Fitting an antibody to an arginine-rich helical surface

How do you grip a surface that is both strongly basic and greasy? The target here is a PerC family transcriptional regulator from Enterobacteriaceae, and the site is mostly helical. Arginines crowd it, with leucines, valine and alanines between them. Acidic side chains can pair with the arginines, but the nonpolar patches need something to pack against, and a binder has to serve both.

The binder is an antibody Fv, a heavy and a light variable domain. Every structure here is a model, and every effect on binding is a computed score, not a laboratory measurement. Residues are numbered sequentially along each chain, not by an antibody scheme.

Target sequence: MNDAVSDDRSGKLSDAIAEQLEQKGLWRRAAGRWLVVLDGIADEKLREVVALRRNYCQRMAAGIKPDTRLSGG
Starting antibody, heavy and light chains: VH: EVQLVESGGGLVQPGGSLRLSCAASGFTIRKDGMHWVRQAPGKGLEWVAYILAIVGDTYYADSVKGRFTISADTSKNTAYLQMNSLRAEDTAVYYCARSPEYYDEDEEDIDGFDYWGQGTLVTVSS VL: DIQMTQSPSSLSASVGDRVTITCRASQSIHDDLAWYQQKPGKAPKLLIYSADNLQSGVPSRFSGSRSGTDFTLTISSLQPEDFATYYCQQNHNYPLTFGQGTKVEIK

Predicted complex (target, then binder):
């Protein structure tokens, strides 16, 4: 799904602030940062990728351990 | 100026239902977390439910899962708590509260419930 | 679920005293900890967010600190209007949880 989307901007979707928050395990704050990123994107496919990234953060904040279904969306 | 006004509380028998409303003014609820927090008489605070309307996220305390539903109507700038299968232990003052959800690097990135309503009393009694 | 254990459950102090309330998280919550003040018949009021940031409009006699999973609210010089119940709250993981509260009485 979203993994197939390749952005010409170095082929990666990233946000340094959100990723630092994720690395620290601050999942609610990371989800809030991905909302800021989402507001700055008009492309529908890229918006979906960011929305899924935010959703992953919220699931982690709910204490849901990563599982194999998370990789499929 | 930000205000939250709860309504819909009252006396109800066990097994009954009530719908609480939280009317917001001074901000748009679409992009902010809206929470319900309850306080039984003489007791502490208990978080109940959360909604973020822009993406449709909801979370519930285990004590209310399957019985309570949080929702929002952004056109009315109002959050709701539908309470079904009410029990005596649900007796409490119910507050709605806001959490800012946008995290950026400026000083307005408040990580807490910065505005609360006045509360509405729900009494579940035979 | 993350449990917040608050102590003491109540205390009495005189105007001008330094008051310290503690809250312990059952697991790491980083600095995702807020403090609230609640007066009888009123909604809670945010005092401190992110463990040590003072909310706008809150007197500077209030401060927060963190050591690992132990968090402290300090009132440096207790005033008559500080009679209230104080709650900590973690907002790190759902369900969001509060401590059981500390009632502060003015002698």
């Amino acid at each position: 799904m979203n993994d197939a989307v390749s952005d010409d901007r170095s082929g990666k979707l990233s946000d340094a602030i959100a990723e630092q928050l994720e690395q620290k395990g601050l999942w609610r704050r990371a989800a809030g940062r991905w909302l800021v990123v989402l507001d700055g994107i008009a492309d529908e496919k890229l918006r979906e990728v960011v929305a899924l990234r935010r959703n992953y953060c919220q699931r982690m904040a709910a204490g849901i351990k990563p599982d194999t279904r998370l990789s499929g969306g | 100026e930000v205000q939250l006004v709860e309504s819909g509380g009252g006396l109800v028998q066990p097994g009954g239902s009530l719908r609480l409303s939280c009317a917001a003014s001074g901000f748009t609820i679409r992009k902010d977390g809206m929470h319900w927090v309850r306080q039984a008489p003489g007791k502490g605070l208990e978080w109940v439910a959360y909604i973020l309307a822009i993406v449709g996220d909801t979370y519930y305390a285990d004590s209310v899962k399957g019985r309570f539903t949080i929702s929002a109507d952004t056109s009315k700038n109002t959050a709701y708590l539908q309470m079904n299968s009410l029990r005596a232990e649900d007796t409490a003052v119910y507050y709605c509260a806001r959490s800012p959800e946008y995290y950026d690097e400026d000083e307005e990135d408040i990580d807490g419930f910065d505005y609360w309503g006045q509360g509405t009393l729900v009494t579940v009694s035979s | 679920d993350i449990q917040m254990t608050q102590s003491p459950s109540s205390l009495s102090a005189s105007v001008g005293d330094r008051v310290t309330i503690t809250c312990r998280a059952s697991q790491s919550i980083h600095d995702d900890l807020a403090w609230y003040q609640q007066k009888p018949g009123k909604a809670p009021k945010l005092l401190i967010y992110s463990a040590d940031n003072l909310q706008s409009g809150v007197p500077s006699r209030f401060s927060g600190s963190r050591s690992g999973t132990d968090f402290t609210l300090t009132i440096s010089s207790l005033q008559p209007e500080d009679f209230a119940t104080y709650y900590c709250q973690q907002n790190h993981n759902y369900p969001l949880t509060f401590g059981q509260g500390t009632k502060v009485e003015i002698k």

In the starting model, heavy Asp57, Glu101 and Asp111 and light Asp31 and Asp32 form salt bridges with target arginines. Heavy Tyr102 and Tyr103 and light Tyr94 supply much of the packing. Each variant below changes the best design so far, which at first is this starting antibody.

What does heavy lysine 31 to arginine, in CDR-H1, do to complex formation with the target? It is predicted to leave it about the same, so the edit is not carried forward. Lysine 31 forms a salt bridge with target Asp39, and arginine forms it too. The likely reason is that both side chains are positively charged.

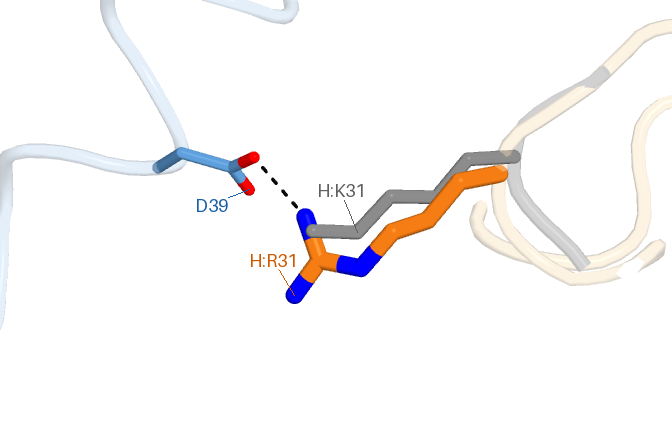
Heavy lysine 31 to arginine beside target Asp39, with the old side chain in gray, the new one in orange and the target in blue. The close-ups each come from a single predicted structure, whose polar contacts are dashed; the discussion ignores those that don't recur across predictions.

Can I order light asparagine 91 to serine together with tyrosine 94 to aspartate, both in CDR-L3, without worrying about losing binding? No, predicted binding drops, and the best design so far stands. Asn91 makes a backbone hydrogen bond to target Arg28, while Tyr94 packs on Arg28, Ala61 and Ala62. The variant's model is too uncertain to show what replaces these contacts. Aspartate lacks tyrosine's aromatic ring, which may matter, but the pair cannot be separated here.

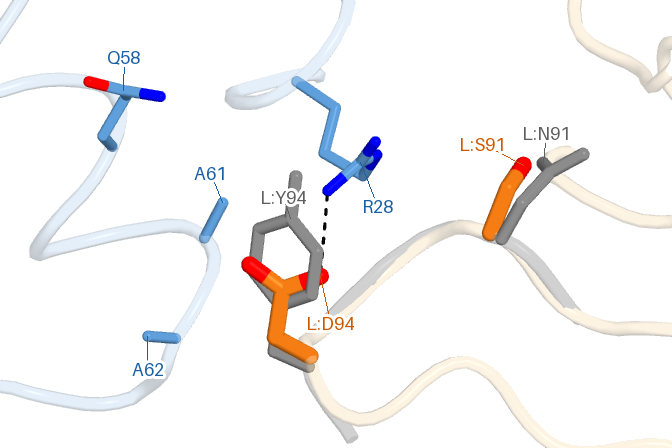
Light asparagine 91 to serine and tyrosine 94 to aspartate, near target Arg28, Gln58, Ala61 and Ala62.

Does heavy tyrosine 103 to glutamine, in CDR-H3, favor or disfavor binding to the target? It is predicted to favor it, and glutamine 103 joins the best design so far. Tyr103 packs on target Ile17, Leu21, Arg29, Gly32 and Arg33. Gln103 gives up the first two, keeps the other three and adds a backbone-to-backbone hydrogen bond with Gly32. A smaller, polar side chain may simply suit this arginine-lined stretch better.

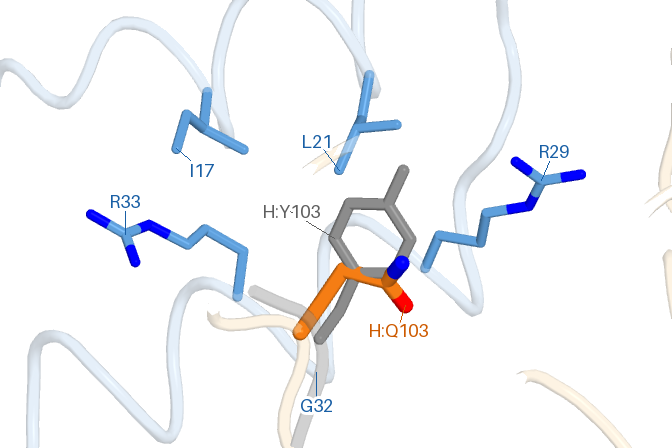
Heavy tyrosine 103 to glutamine, with target Ile17, Leu21, Arg29, Gly32 and Arg33.

In which direction do heavy tyrosine 102 to lysine and light asparagine 93 to serine shift affinity? Downward, and by a large predicted margin, so neither is kept. Tyr102 packs on target Leu35, Val36 and Asp39, and light Asn93 packs on Ala61. No reliable contacts can be read for the variant. Lysine has no aromatic ring to lay on the nonpolar residues, a plausible cost, though the serine edit may contribute.

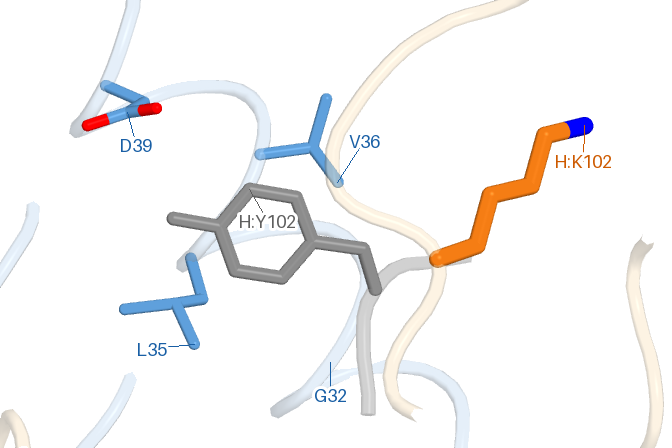
Heavy tyrosine 102 to lysine, with target Gly32, Leu35, Val36 and Asp39.

Would a variant with light histidine 30 to methionine and tyrosine 94 to aspartate bind better or worse than the best design so far? Far worse, by prediction, and both edits are dropped. His30, in CDR-L1, packs on target Leu26; Tyr94 packs on Arg28 and Ala61. The modelled complex is again too uncertain to interpret. Losing the ring at 94 could hurt, but the methionine is not ruled out as a cause.

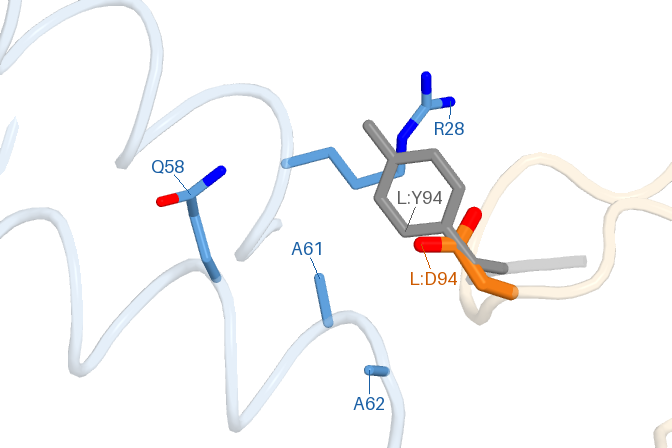
Light tyrosine 94 to aspartate, near target Arg28, Gln58, Ala61 and Ala62.

What happens to complex formation when heavy threonine 58 becomes lysine, heavy glutamine 103 returns to tyrosine and light asparagine 91 becomes serine? It is predicted to be disfavored, so glutamine 103 stays. Position 58 has no steady target contact either way, and Ser91 keeps the backbone hydrogen bond to target Arg28. Tyr103, however, only grazes Val36, without the contacts Gln103 makes to Arg29, Gly32 and Arg33. That loss may explain the drop, but three edits moved together.

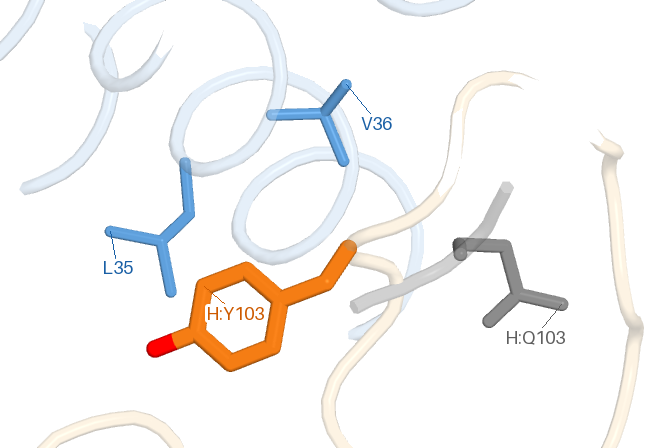
Heavy glutamine 103 to tyrosine, with target Leu35 and Val36.

Can I order heavy aspartate 109 to glycine, in CDR-H3, and expect binding to hold? Yes, and it is predicted to improve by a large margin; glycine 109 is carried forward. Asp109 has no steady target contact, and Gly109 only skims Arg29. The changes lie elsewhere: heavy Asp111 loses its salt bridges with target Arg28 and Arg29, while heavy Tyr50 gains hydrogen bonds to Arg54 and Gln58. Glycine's flexibility may let the loop settle differently, though the contacts do not prove it.

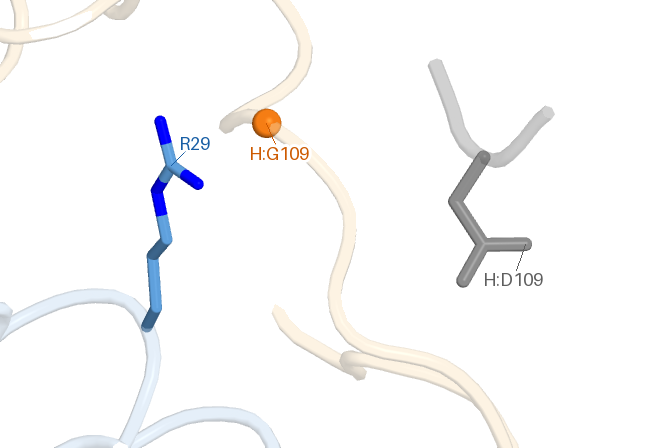
Heavy aspartate 109 to glycine, near target Arg29.

Does heavy glutamate 108 to aspartate, next door in the same loop, favor or disfavor binding? Predicted binding is disfavored, and glutamate stays. Both side chains are acidic and both barely reach target Arg29. Heavy Tyr50 loses its hydrogen bond to Gln58, and packing by heavy Val55 on Ala51 and heavy Asp57 on Asn55 disappears. Aspartate is shorter, but nothing at position 108 itself explains the result.

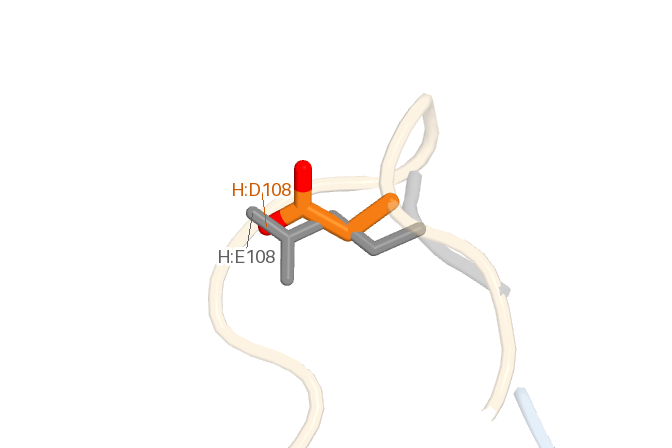
Heavy glutamate 108 to aspartate, with no target residue close enough to be drawn.

Which way does heavy tyrosine 50 to glutamine, in CDR-H2, shift affinity for the target? Downward, with a large predicted loss, so tyrosine stays. Tyr50 hydrogen-bonds to target Arg54 and Gln58, whereas Gln50 makes only slight contact with Arg28. Glutamine is polar too, so the smaller, non-aromatic side chain may be what fails here. Nearby packing by heavy Val55, Asp57 and Tyr59 is also lost.

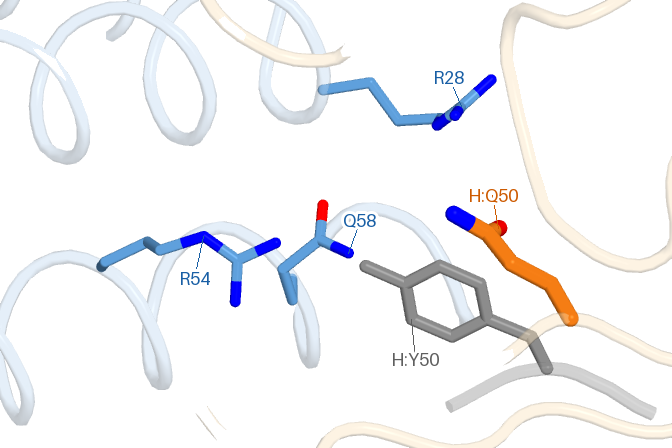
Heavy tyrosine 50 to glutamine, with target Arg28, Arg54 and Gln58.

Would changing heavy leucine 52 to phenylalanine, heavy tyrosine 59 to alanine and light leucine 96 to methionine give a better or worse binder? A far worse one, by prediction, and none is kept. Leu52 packs on target Leu35. Tyr59 packs on Gln58, Arg59 and Ala62, and its side chain hydrogen-bonds to the backbone of Arg59. Alanine can do little of that work, but the model is unreliable and the three edits cannot be told apart.

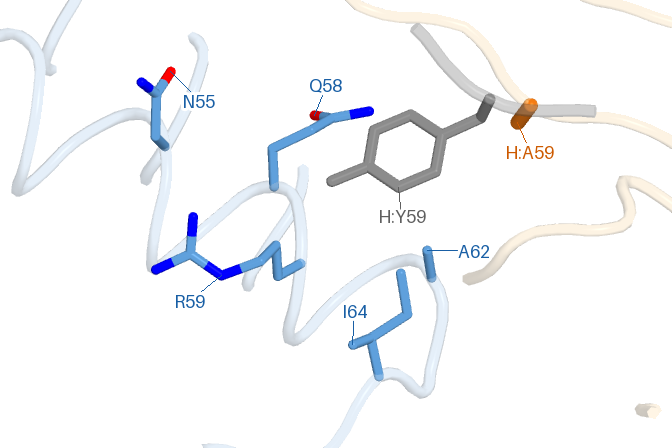
Heavy tyrosine 59 to alanine, with target Asn55, Gln58, Arg59, Ala62 and Ile64.

What does heavy glycine 109 to threonine do to complex formation? It is predicted to disfavor it, and glycine stays. Thr109 has no steady target contact. Heavy Asp111 regains a salt bridge with target Arg29, yet heavy Tyr50 loses its hydrogen bonds to Arg54 and Gln58, and heavy Leu52 no longer packs on Leu35. Threonine is bulkier and less flexible than glycine, which may disturb the loop.

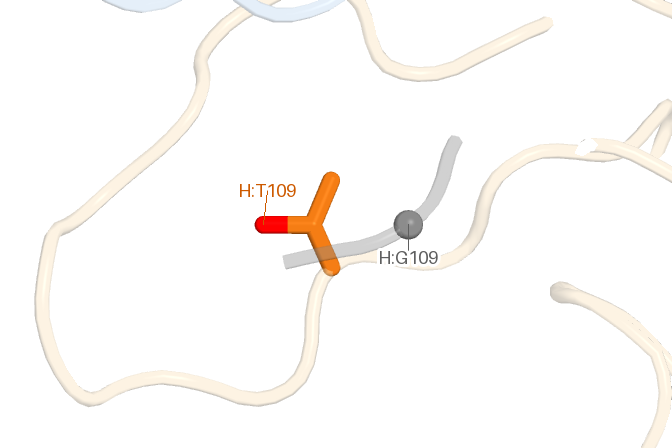
Heavy glycine 109 to threonine, with no target residue close enough to be drawn.

Can I order light leucine 96 to asparagine, in CDR-L3, without losing binding? No, a large drop is predicted, so leucine remains. Leu96 only brushes target Arg28, and Asn96 has no steady contact. Heavy Asp111 gains a salt bridge with Arg28, but heavy Gln103 stops packing on Arg29 and heavy Ile110 stops packing on Arg28. A polar side chain may suit this spot poorly, though such a light contact hardly accounts for so large an effect.

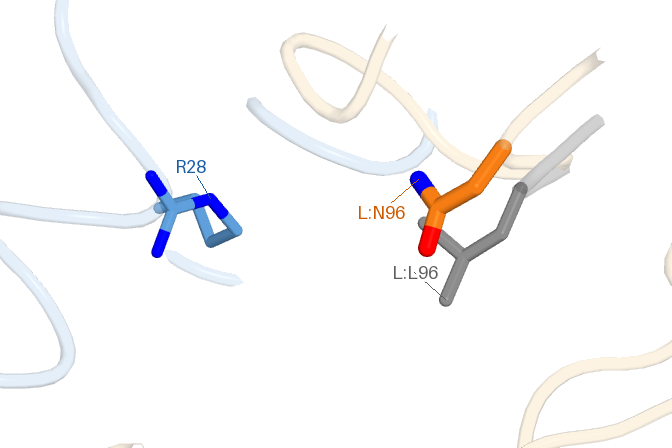
Light leucine 96 to asparagine, near target Arg28.

Does light histidine 30 to isoleucine favor or disfavor binding? It strongly disfavors it in the prediction, and histidine stays. His30 packs on target Leu26 and hydrogen-bonds to Arg29. Ile30 packs on Gly25 and Leu26, but its nonpolar side chain cannot make that hydrogen bond, a likely part of the cost. New salt bridges from light Asp31 and heavy Asp111 to Arg29 do not rescue the score.

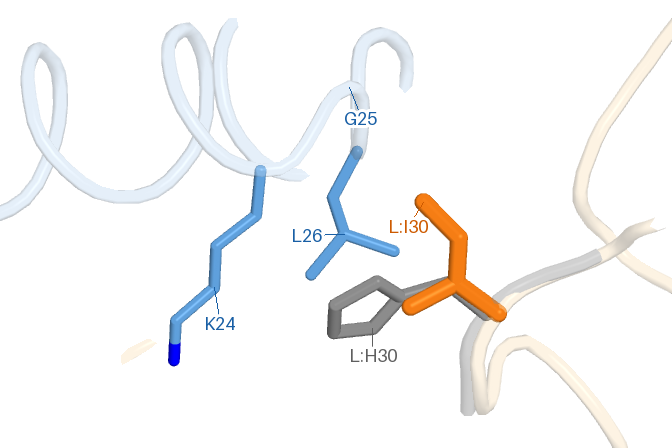
Light histidine 30 to isoleucine, with target Lys24, Gly25 and Leu26.

Where do heavy glutamate 101 to phenylalanine and light tyrosine 94 to glutamate push affinity? Downward, by a large predicted margin, and both are rejected. Glu101, in CDR-H3, now forms a salt bridge with target Arg54, which an uncharged phenylalanine cannot. Tyr94 packs on Arg28, Gln58, Ala61 and Ala62. The variant's contacts cannot be read with confidence, and either edit could be responsible.

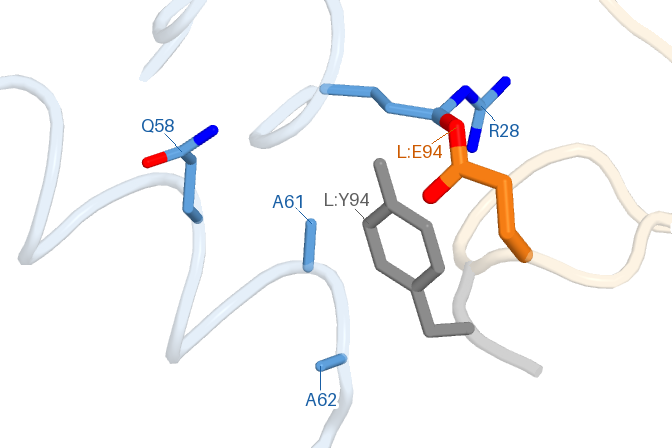
Light tyrosine 94 to glutamate, with target Arg28, Gln58, Ala61 and Ala62.

Would light tyrosine 94 to asparagine, on its own, bind better or worse than the best design so far? Far worse, according to the prediction, so tyrosine stays. Tyr94 hydrogen-bonds to target Arg28 and Gln58, packs on both and on Ala61 and Ala62, and shares a backbone-to-backbone hydrogen bond with Ala61. Asparagine is polar but small and has no ring, which probably leaves that broad contact unfilled. The model gives no dependable view of what remains.

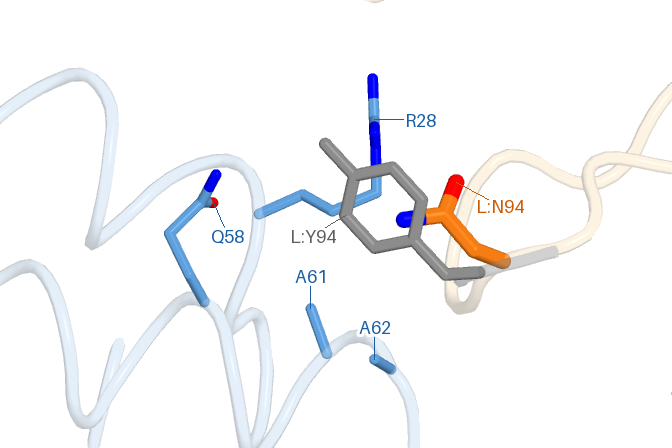
Light tyrosine 94 to asparagine, with target Arg28, Gln58, Ala61 and Ala62.

How do heavy isoleucine 54 to tyrosine, in CDR-H2, and aspartate 104 to tyrosine, in CDR-H3, affect complex formation? Together they are predicted to favor it, and both are carried forward. Ile54 barely meets target Asp39; Tyr54 packs on Leu38 and Asp39 and hydrogen-bonds to Asp39 and Arg47. Tyr104 keeps the backbone hydrogen bond to Arg33 and adds packing on Val36. Tyrosine's mix of ring and polar group seems to suit this mixed surface, though the two contributions are not separated.

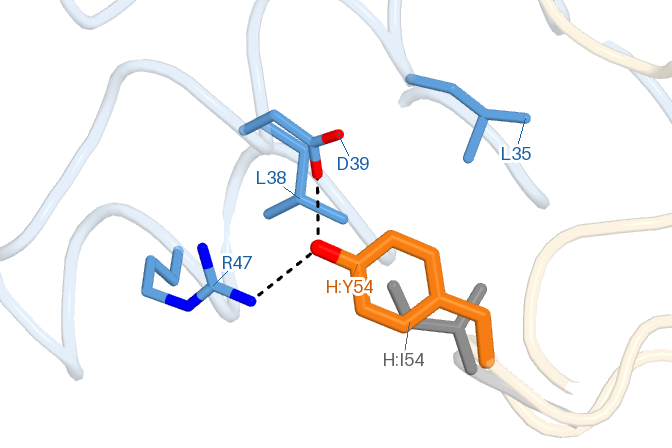
Heavy isoleucine 54 to tyrosine, with target Leu35, Leu38, Asp39 and Arg47.

Can I order heavy glutamate 108 to aspartate, heavy isoleucine 110 to leucine and light asparagine 91 to glutamine together? Yes, predicted binding improves, and all three join the best design so far. At the edited positions little changes: Asp108 still barely touches target Arg29, Leu110 still packs on Arg28 and Arg29, and Gln91 keeps its backbone hydrogen bond to Arg28. Elsewhere, heavy Tyr54 now also packs on Leu35 and light Leu96 on Arg28. The contacts do not show which edit helps.

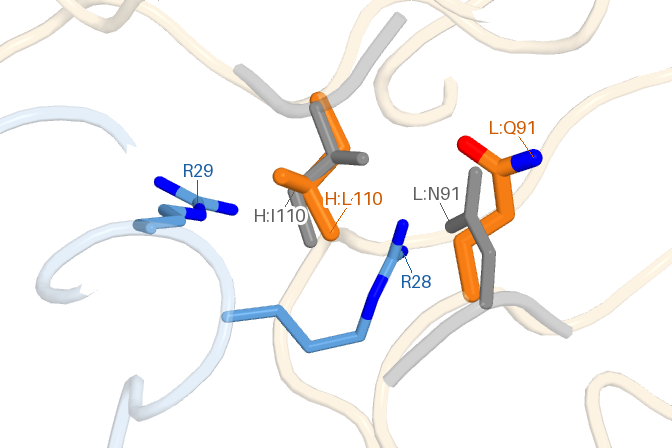
Heavy isoleucine 110 to leucine and light asparagine 91 to glutamine, near target Arg28 and Arg29.

Do heavy leucine 110 to isoleucine, light aspartate 31 to tyrosine and light aspartate 32 to glycine favor binding or disfavor it? They strongly disfavor it in the prediction, and none is kept. Asp32 forms a salt bridge with target Arg29, which glycine, having no charge, cannot. Tyr31 gains packing on Lys24 and Leu26, but Ile110 only touches Arg29 lightly and the whole pose shifts. The lost charge is a reasonable suspect, not an isolated cause.

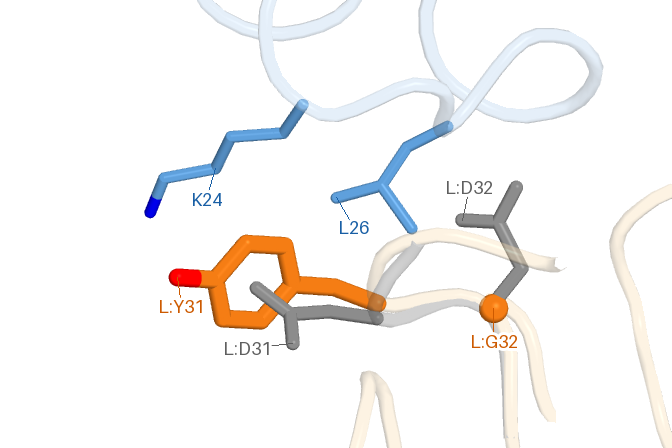
Light aspartate 31 to tyrosine and aspartate 32 to glycine, with target Lys24 and Leu26.

The overall best is therefore the design that entered that last comparison. It carries heavy Tyr54, Gln103, Tyr104, Asp108, Gly109 and Leu110 and light Gln91, and its predicted binding is far better than the starting antibody's.

Final antibody, heavy and light chains: VH: EVQLVESGGGLVQPGGSLRLSCAASGFTIRKDGMHWVRQAPGKGLEWVAYILAYVGDTYYADSVKGRFTISADTSKNTAYLQMNSLRAEDTAVYYCARSPEYQYEDEDGLDGFDYWGQGTLVTVSS VL: DIQMTQSPSSLSASVGDRVTITCRASQSIHDDLAWYQQKPGKAPKLLIYSADNLQSGVPSRFSGSRSGTDFTLTISSLQPEDFATYYCQQQHNYPLTFGQGTKVEIK

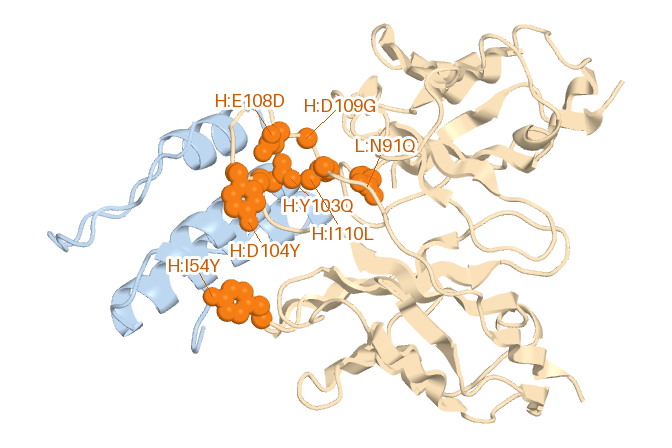
The whole final complex, with the target in pale blue, the antibody in pale orange and the side chains that differ from the start as orange spheres.

What does this target want from a binder? The predictions favor aromatic side chains that can also hydrogen-bond. Light Tyr94 is the clearest case: asparagine alone is predicted to be far worse, and every variant with an acid there also loses. Heavy Tyr50 is similar, since glutamine does not replace it. Tyrosines at heavy 54 and 104 look useful as a pair, and keeping those at 102 and 59 is prudent, although their replacements were only modelled alongside other edits.

Charge needs placing, not piling up. Heavy Glu101 and Asp57 pair with target Arg54, and light Asp32 with Arg29, while a positive residue at heavy 31, lysine or arginine, meets Asp39. Yet removing the acid at heavy 109 is predicted to help greatly, and glycine there beats threonine. At heavy 103, glutamine is favored over tyrosine beside Arg29, Gly32 and Arg33.

On the light chain, the predictions favor histidine at 30 over isoleucine and leucine at 96 over asparagine. Position 91 contacts Arg28 through its backbone, so its side chain may be freer to vary. Heavy 108 stays open: aspartate is predicted to hurt alone but appears in a later favorable combination. Above all, avoid trading the central tyrosines for small or acidic residues just because arginines are nearby.